# Fitting a minibinder to an Enterococcus DUF5082 domain-containing protein

How does a small protein cover a long, helical surface where hydrophobic side chains lie among acids, bases and amides? Burying the hydrophobic groups is favorable, but covering their polar neighbors strips away water and is costly unless the binder supplies new partners. This site on a DUF5082 domain-containing protein from Enterococcus poses that problem for a 70-residue minibinder with two helices.

Target sequence: MSEEKKKDSLDEMIMLNRELQTVTDELDKNKKQIEKLEEADDITQQIYKENTDILDELAYYWKGDKANRFLYTAYEENEYDHKRAMNALDKAQYELEQEQKSLVKKEENLVDKQIKLRQESS

Starting binder: MKELSDEEAEKIFEESFVKQFKKLAEAFHELLGGLPKKIQPLFEEAIEKFFGIFLRARRRLRRARRRRRR

The two are predicted to dock like this:
Amino acid sequence: MSEEKKKDSLDEMIMLNRELQTVTDELDKNKKQIEKLEEADDITQQIYKENTDILDELAYYWKGDKANRFLYTAYEENEYDHKRAMNALDKAQYELEQEQKSLVKKEENLVDKQIKLRQESS
Amino acid sequence: MKELSDEEAEKIFEESFVKQFKKLAEAFHELLGGLPKKIQPLFEEAIEKFFGIFLRARRRLRRARRRRRR
């Protein structure tokens, strides 16, 4: 077995290590973004609960035809906006999780290639 | 039991909801750069809607004040 075959194998291992580092960095970014998204989800749910509490307080203390018309619209807009916000967060969560699955699979394939290359070089 | 006047209720609504929608817009905006491009328009639309709700509410409150003065 020649020095050229050993050099080719070393070059391939170097490339695999670089690719694996890139995937690992992408997984780290993905995990951090998922964490930010989970925090935003919690904040969003808290805000809409507080919005409903504010409207309930107004409904208890503020009476009359003007109050009734204004609050009816406010309750409906708040609920619709809440659903829109949660839909956006849910779709982002789904897409980031699909990206994570893809990156994990890519990482596994690169590790398998490294194992095979080491076996061939021994 | 004390009832709120129209002015007191309007102030509570304006101050509380403006603050909440700004917090929502900030939270969503912070996420944008790290989201897949196909999702970013959904977040941009949500942010615009948060501000749109605030602007419409302010406009309704201003019209009500003017009519009441008359």

All structures here are modeled, and the effects on binding are computed estimates that no experiment has tested. Each mutant is made from the running best, initially the starting binder, and compared with it. Target residues are labeled as such; all others belong to the binder.

## A46I and K49N

What happens when an alanine in the second helix grows and a nearby lysine loses its charge?

Result: The mutant ranks better and becomes the running best. A46 only grazes target R84, whereas I46 reaches the hydrophobic patch of target A85, A88 and L89. N49 stays against target R84 without lysine's like charge. Added burial and reduced repulsion could both contribute.

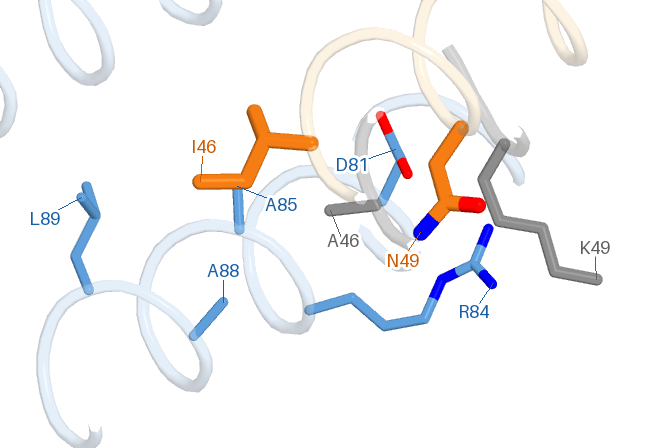
A46I and K49N near target D81, R84, A85, A88 and L89, with old side chains gray, new ones orange and target residues blue. Here and below, any dashes link polar atoms that lie close in one sampled model; the text follows the consensus of the predictions, so the two can differ.

## S5T, F50Y, R56K and R60I

How do three conservative mutations fare alongside an arginine-to-isoleucine swap?

Result: The predicted effect is negative, and the set is dropped. Y50 adds a hydrogen bond to target N51, K56 keeps a salt bridge to target E77, and T5 remains peripheral. I60 gains contact with target F70 but loses arginine's bridge to target E77, one possible cost.

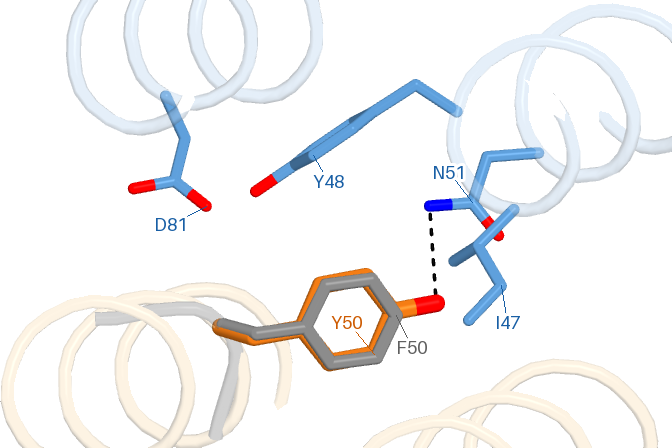
F50Y beside target I47, Y48, N51 and D81.

## E3D, F13Y, A27T and L61M

Do four modest changes spread along the chain matter?

Result: They are predicted to be neutral and are not kept. Y13 occupies phenylalanine's place against target L55, L58 and F70. T27 still meets target I43, M61 still meets target F70, and D3 stays at the fringe, so the interface is much as before.

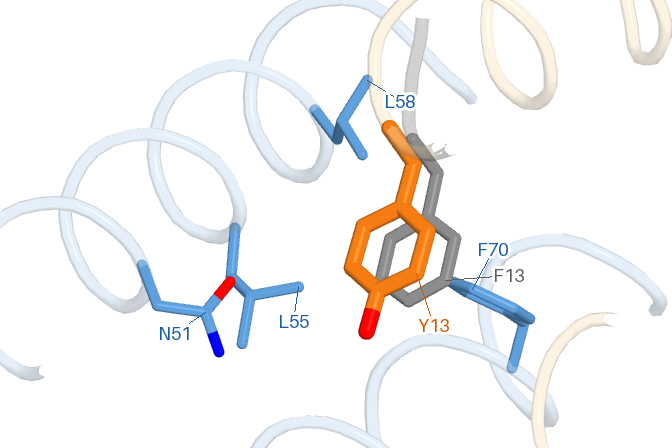
F13Y among target N51, L55, L58 and F70.

## L4I

What does moving a side-chain branch do in the N-terminal loop?

Result: The ranking is about the same, so L4 stays. Both isomers lie against target Y61 and W62 and form a backbone-to-backbone hydrogen bond with target Y61, an interaction that does not directly involve the side chain.

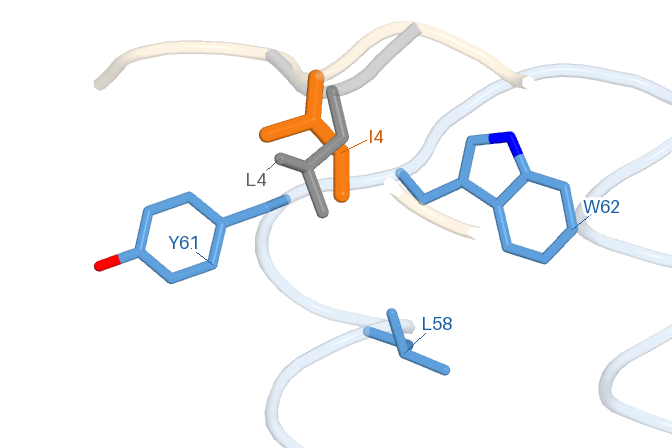
L4I next to target L58, Y61 and W62.

## K23R and N49Q

What follows from lengthening a polar side chain on each helix?

Result: This mutant is predicted to bind more weakly and is discarded. R23 keeps the salt bridge to target E50 and adds a hydrogen bond to target Q46, while Q49 adds one to target R84. Elsewhere, L42 loses target A88 and F50 loses target N51. The new bonds, which compete with water, may not repay the lost packing.

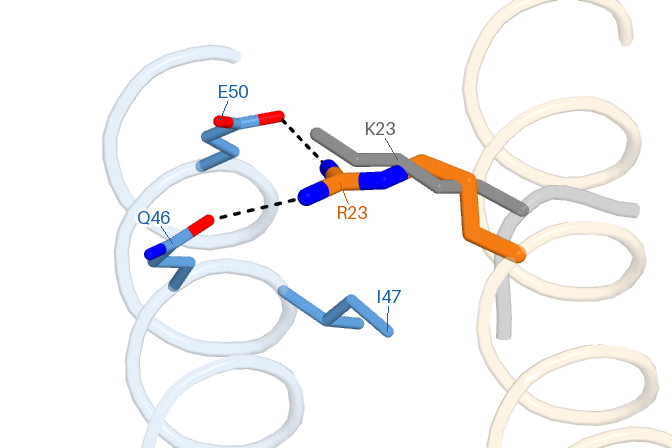
K23R with target Q46, I47 and E50.

## F13E and I39V

What if an aromatic residue becomes acidic and an isoleucine shrinks?

Result: The pair is predicted to be severely damaging and is rejected. E13 abandons target L55, L58 and F70, while V39 leaves target A92, E95 and L96 and only brushes target A88. The binder shifts, and L4 loses its hold on target Y61 and W62. A carboxylate probably suits the hydrophobic patch poorly, though the smaller V39 may share the blame.

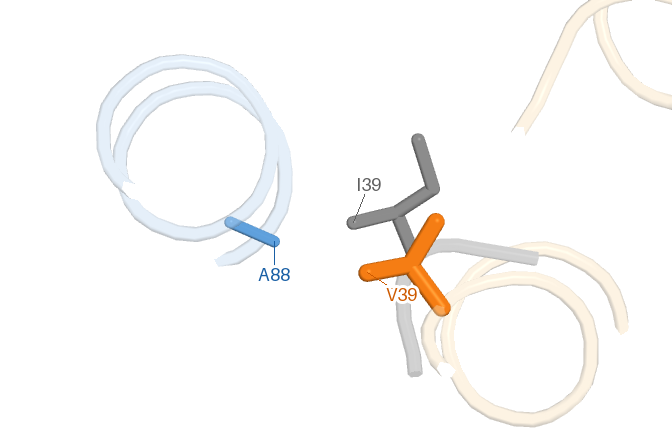
I39V near target A88, with the old binder laid onto the new pose.

## E3K, L4I, F50K and R68Y

How does a lysine in the second helix fare together with changes near both termini?

Result: The combination is predicted to be tolerated, leaving the running best unchanged. K50 loosens phenylalanine's contacts with target I47, Y48 and N51. Meanwhile K3 reaches target K63, I4 preserves the loop's contacts, and Y68 removes a positive charge near target K66. Either gains offset losses or the F50 ring contributes little.

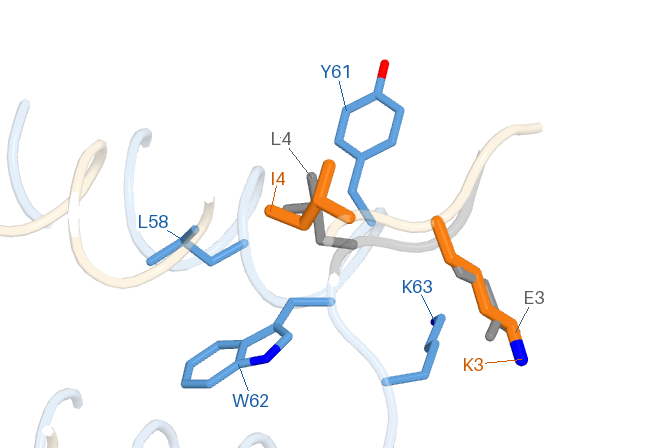
L4I and E3K alongside target L58, Y61, W62 and K63.

## F43W

What does a larger aromatic ring do at position 43?

Result: Tryptophan ranks far worse, so F43 remains. Phenylalanine nestles against target L37, A40 and L89. W43 loses target L37, and neighboring L42 loses target A88. The likely explanation is a space that fits a phenyl ring but not the bulkier indole.

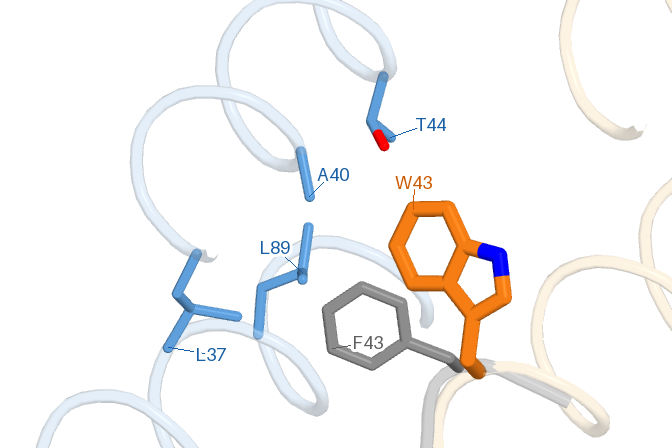
F43W among target L37, A40, T44 and L89.

## N49D and R60I

What comes of adding an acid and removing a base on the second helix?

Result: The predicted effect is strongly negative, and neither mutation is kept. D49 forms a salt bridge with target R84 but also sits close to the acidic target D81. I60 still touches target T73 but cannot pair with target E77. Repulsion and the lost bridge may both count.

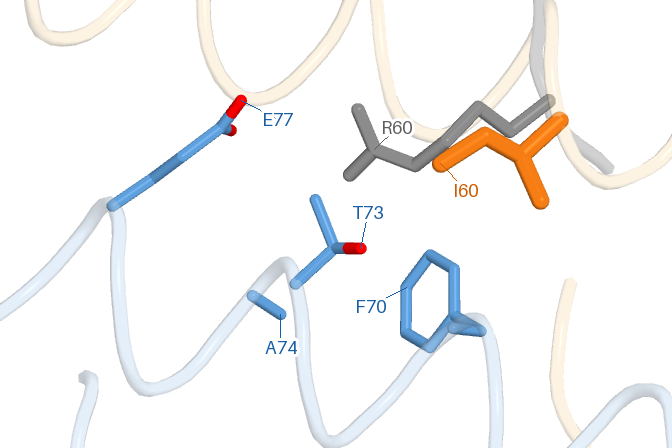
R60I near target F70, T73, A74 and E77.

## K38N and N49E

How does a longer acid at position 49 perform, paired with an amide at 38?

Result: Weaker binding is predicted, and the running best stands. N38 gives up lysine's faint contact with target E95. Like aspartate, E49 pairs with target R84 while approaching target D81. This suggests that a salt bridge must be judged together with the charges around it.

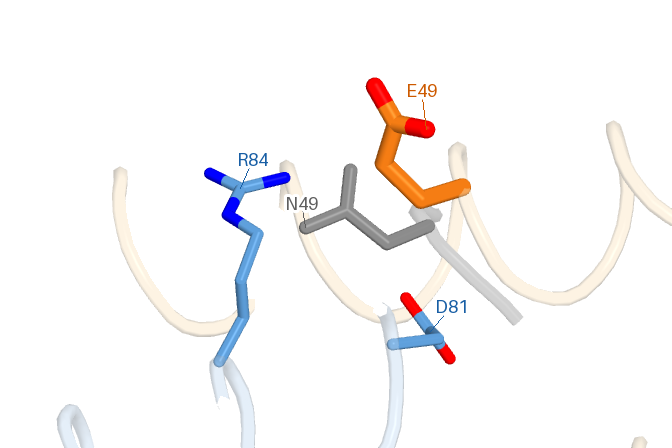
N49E beside target D81 and R84.

## F17N

What happens when a ring on the first helix becomes a small amide?

Result: The mutation is predicted to be deleterious and is dropped. In the running best, F17 only skims target N51, and N17 has no consistent partner. So small a contact change explains little; asparagine's low helix propensity may matter.

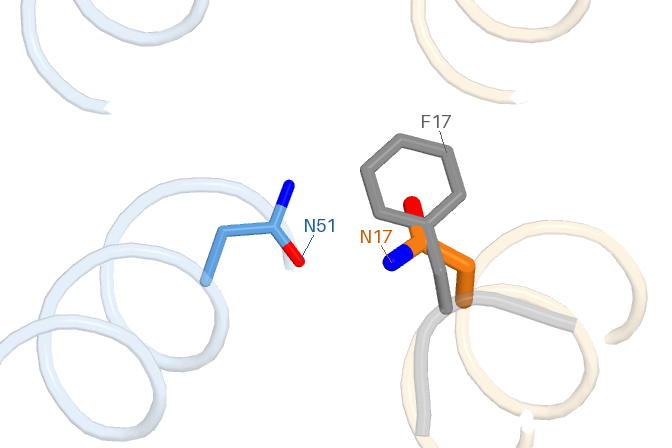
F17N near target N51.

## L42Y

How does tyrosine compare with leucine early in the second helix?

Result: This mutant is predicted to bind more tightly and becomes the running best. Y42 retains leucine's contacts with target A88, K91 and A92, and extends to touch and hydrogen-bond target E95. K38 also gains a salt bridge to target E99. A ring with a polar tip seems well matched to alanines bordered by charges.

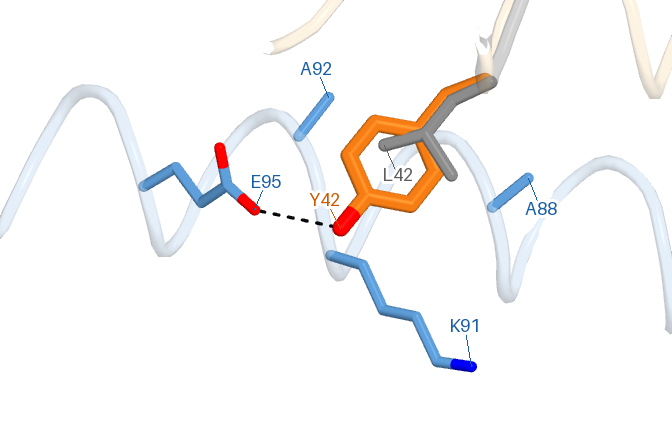
L42Y with target A88, K91, A92 and E95.

## A9L

What does extra hydrophobic bulk do early in the first helix?

Result: Its predicted effect is neutral, and A9 stays. Alanine touches target W62, while leucine also reaches target Y61. However, L4 loses both residues, along with its backbone hydrogen bond, so one leucine appears simply to displace another.

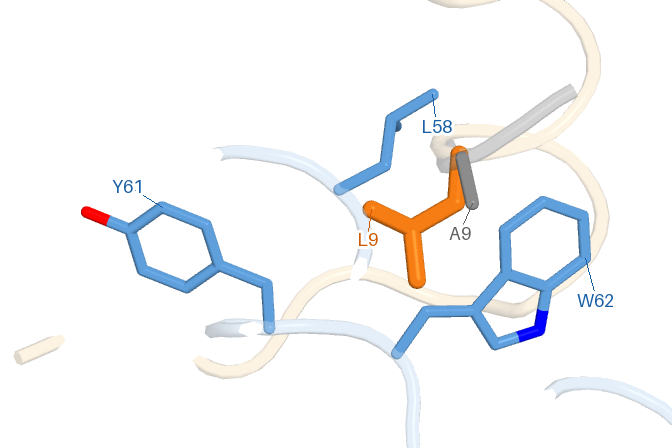
A9L beside target L58, Y61 and W62.

## K2L and L4I

Does a more hydrophobic N-terminal loop change anything?

Result: The mutant ranks about level with the running best and is not adopted. L2 makes lighter contact with target Y61 than lysine does. I4 again preserves the backbone hydrogen bond and the fit against target Y61 and W62.

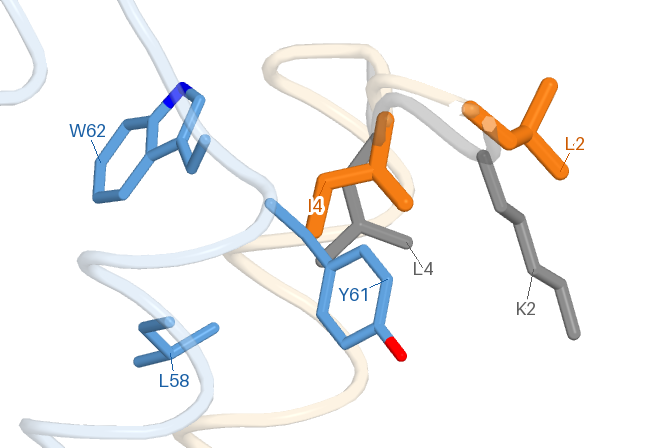
L4I and K2L near target L58, Y61 and W62.

## A64E

What does an acid do late in the second helix?

Result: It is predicted to be tolerated without benefit, and the running best holds. E64 keeps alanine's contact with target K66 and pairs with target R69. R67 also comes close to that target arginine, and this repulsion may cancel the gain.

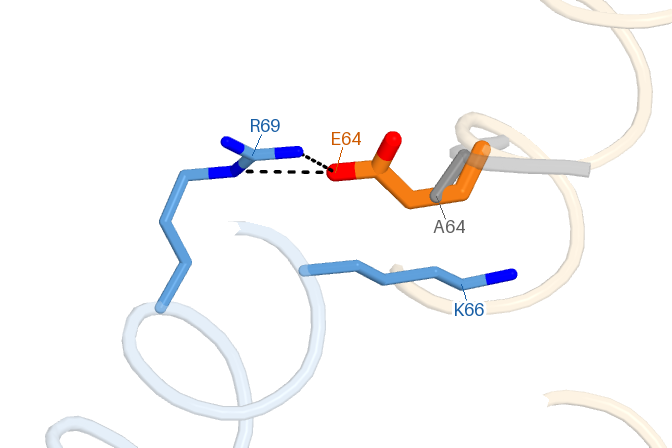
A64E with target K66 and R69.

## Q20E and L35N

What if a helical glutamine becomes charged and a leucine in the connecting loop becomes polar?

Result: The pair ranks worse and is set aside. E20 replaces a hydrogen bond to target E50 with an encounter between like charges. N35 loses leucine's contacts with target Q33 and K36, and neighboring P36 loses target L96. Either mutation could be responsible.

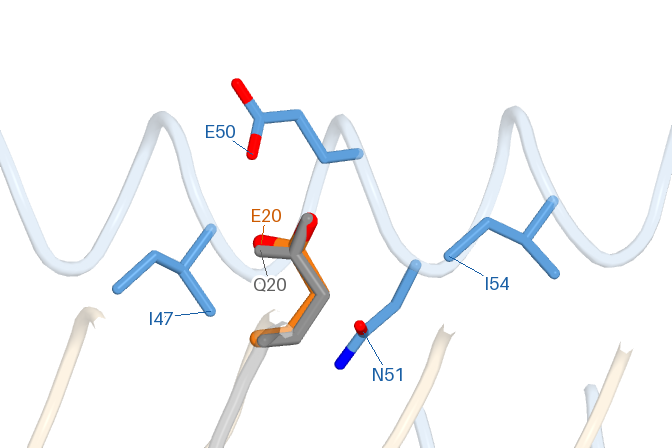
Q20E among target I47, E50, N51 and I54.

## S16V and I53K

How does the binder respond when one helix gains a hydrophobic residue and the other a charge?

Result: The predicted effect is neutral, so neither is carried forward. V16 meets target I54 as serine does. K53 adds a hydrogen bond to target N78 and a salt bridge to target D81, but F50 withdraws from target Y48 and N51. These changes may balance out.

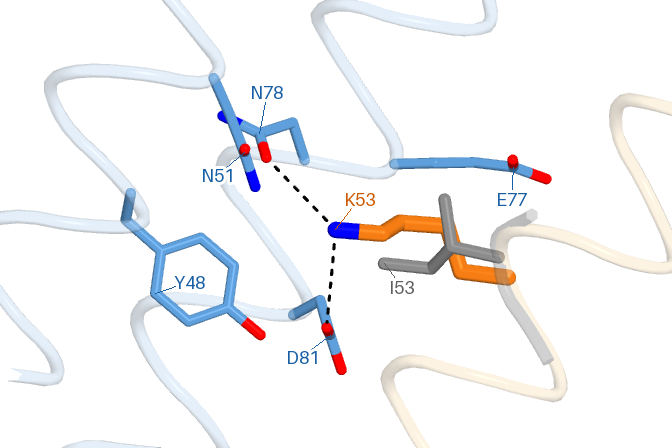
I53K near target Y48, N51, E77, N78 and D81.

## F17W, F28L, A64E and R65M

What happens when one phenylalanine grows, another shrinks, and the C-terminal region becomes less positive?

Result: The set is predicted to be advantageous, and all four mutations enter the running best. W17 lies against target N51, I54 and L55, where F17 makes only glancing contact. L28 keeps target A40, E64 pairs with target R69, and M65 reaches target W62 in place of an arginine near target K66. Fuller packing plausibly helps, but no single mutation can be credited, and A64E alone is predicted to be neutral.

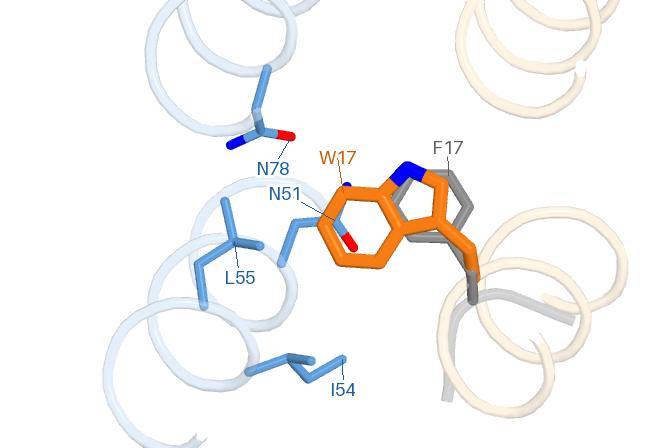
F17W beside target N51, I54, L55 and N78.

## The final design

The overall best carries F17W, F28L, L42Y, A46I, K49N, A64E and R65M. It ranks far better than the start, and its interface is predicted with confidence.

Final sequence: MKELSDEEAEKIFEESWVKQFKKLAEALHELLGGLPKKIQPYFEEIIENFFGIFLRARRRLRREMRRRRR

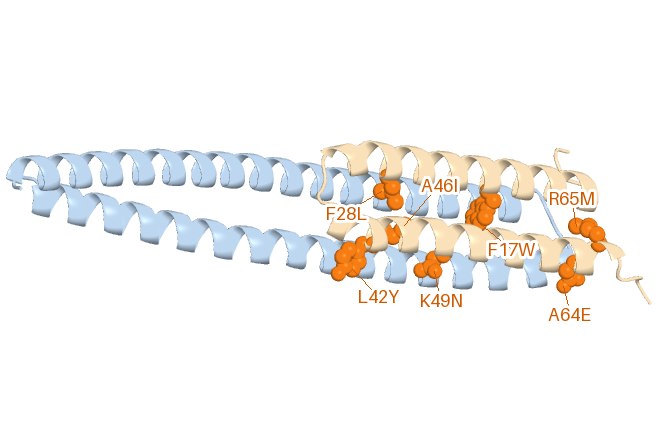
The whole final complex, with the target pale blue, the binder pale orange and side chains that differ from the start as orange spheres.

## What does this target want from a binder?

The predictions favor well-fitted hydrophobic side chains at both ends of the site. At one end, F13 and W17 cover target I54, L55, L58 and F70, while leucine or isoleucine at position 4 holds target Y61 and W62. At the other, I39, F43 and I46 cover target L37, A85, L89, A92 and L96. Beside them, tyrosine at 42 reaches target E95 and gives the only predicted gain traced to a single mutation.

Between these patches, the predictions favor polar residues suited to the neighboring charges: neutral Q20 and basic K23 by target E50, a short neutral amide at 49 by target D81 and R84, and R60 by target E77. These preferences come from combined mutations and are less certain.

The clearest things to avoid are tryptophan at 43 and asparagine at 17. Acids at 13, 20 or 49 and isoleucine at 60 also appear only in mutants that rank worse. An added hydrogen bond or salt bridge does not reliably improve predicted binding, especially when it costs packing or brings like charges together.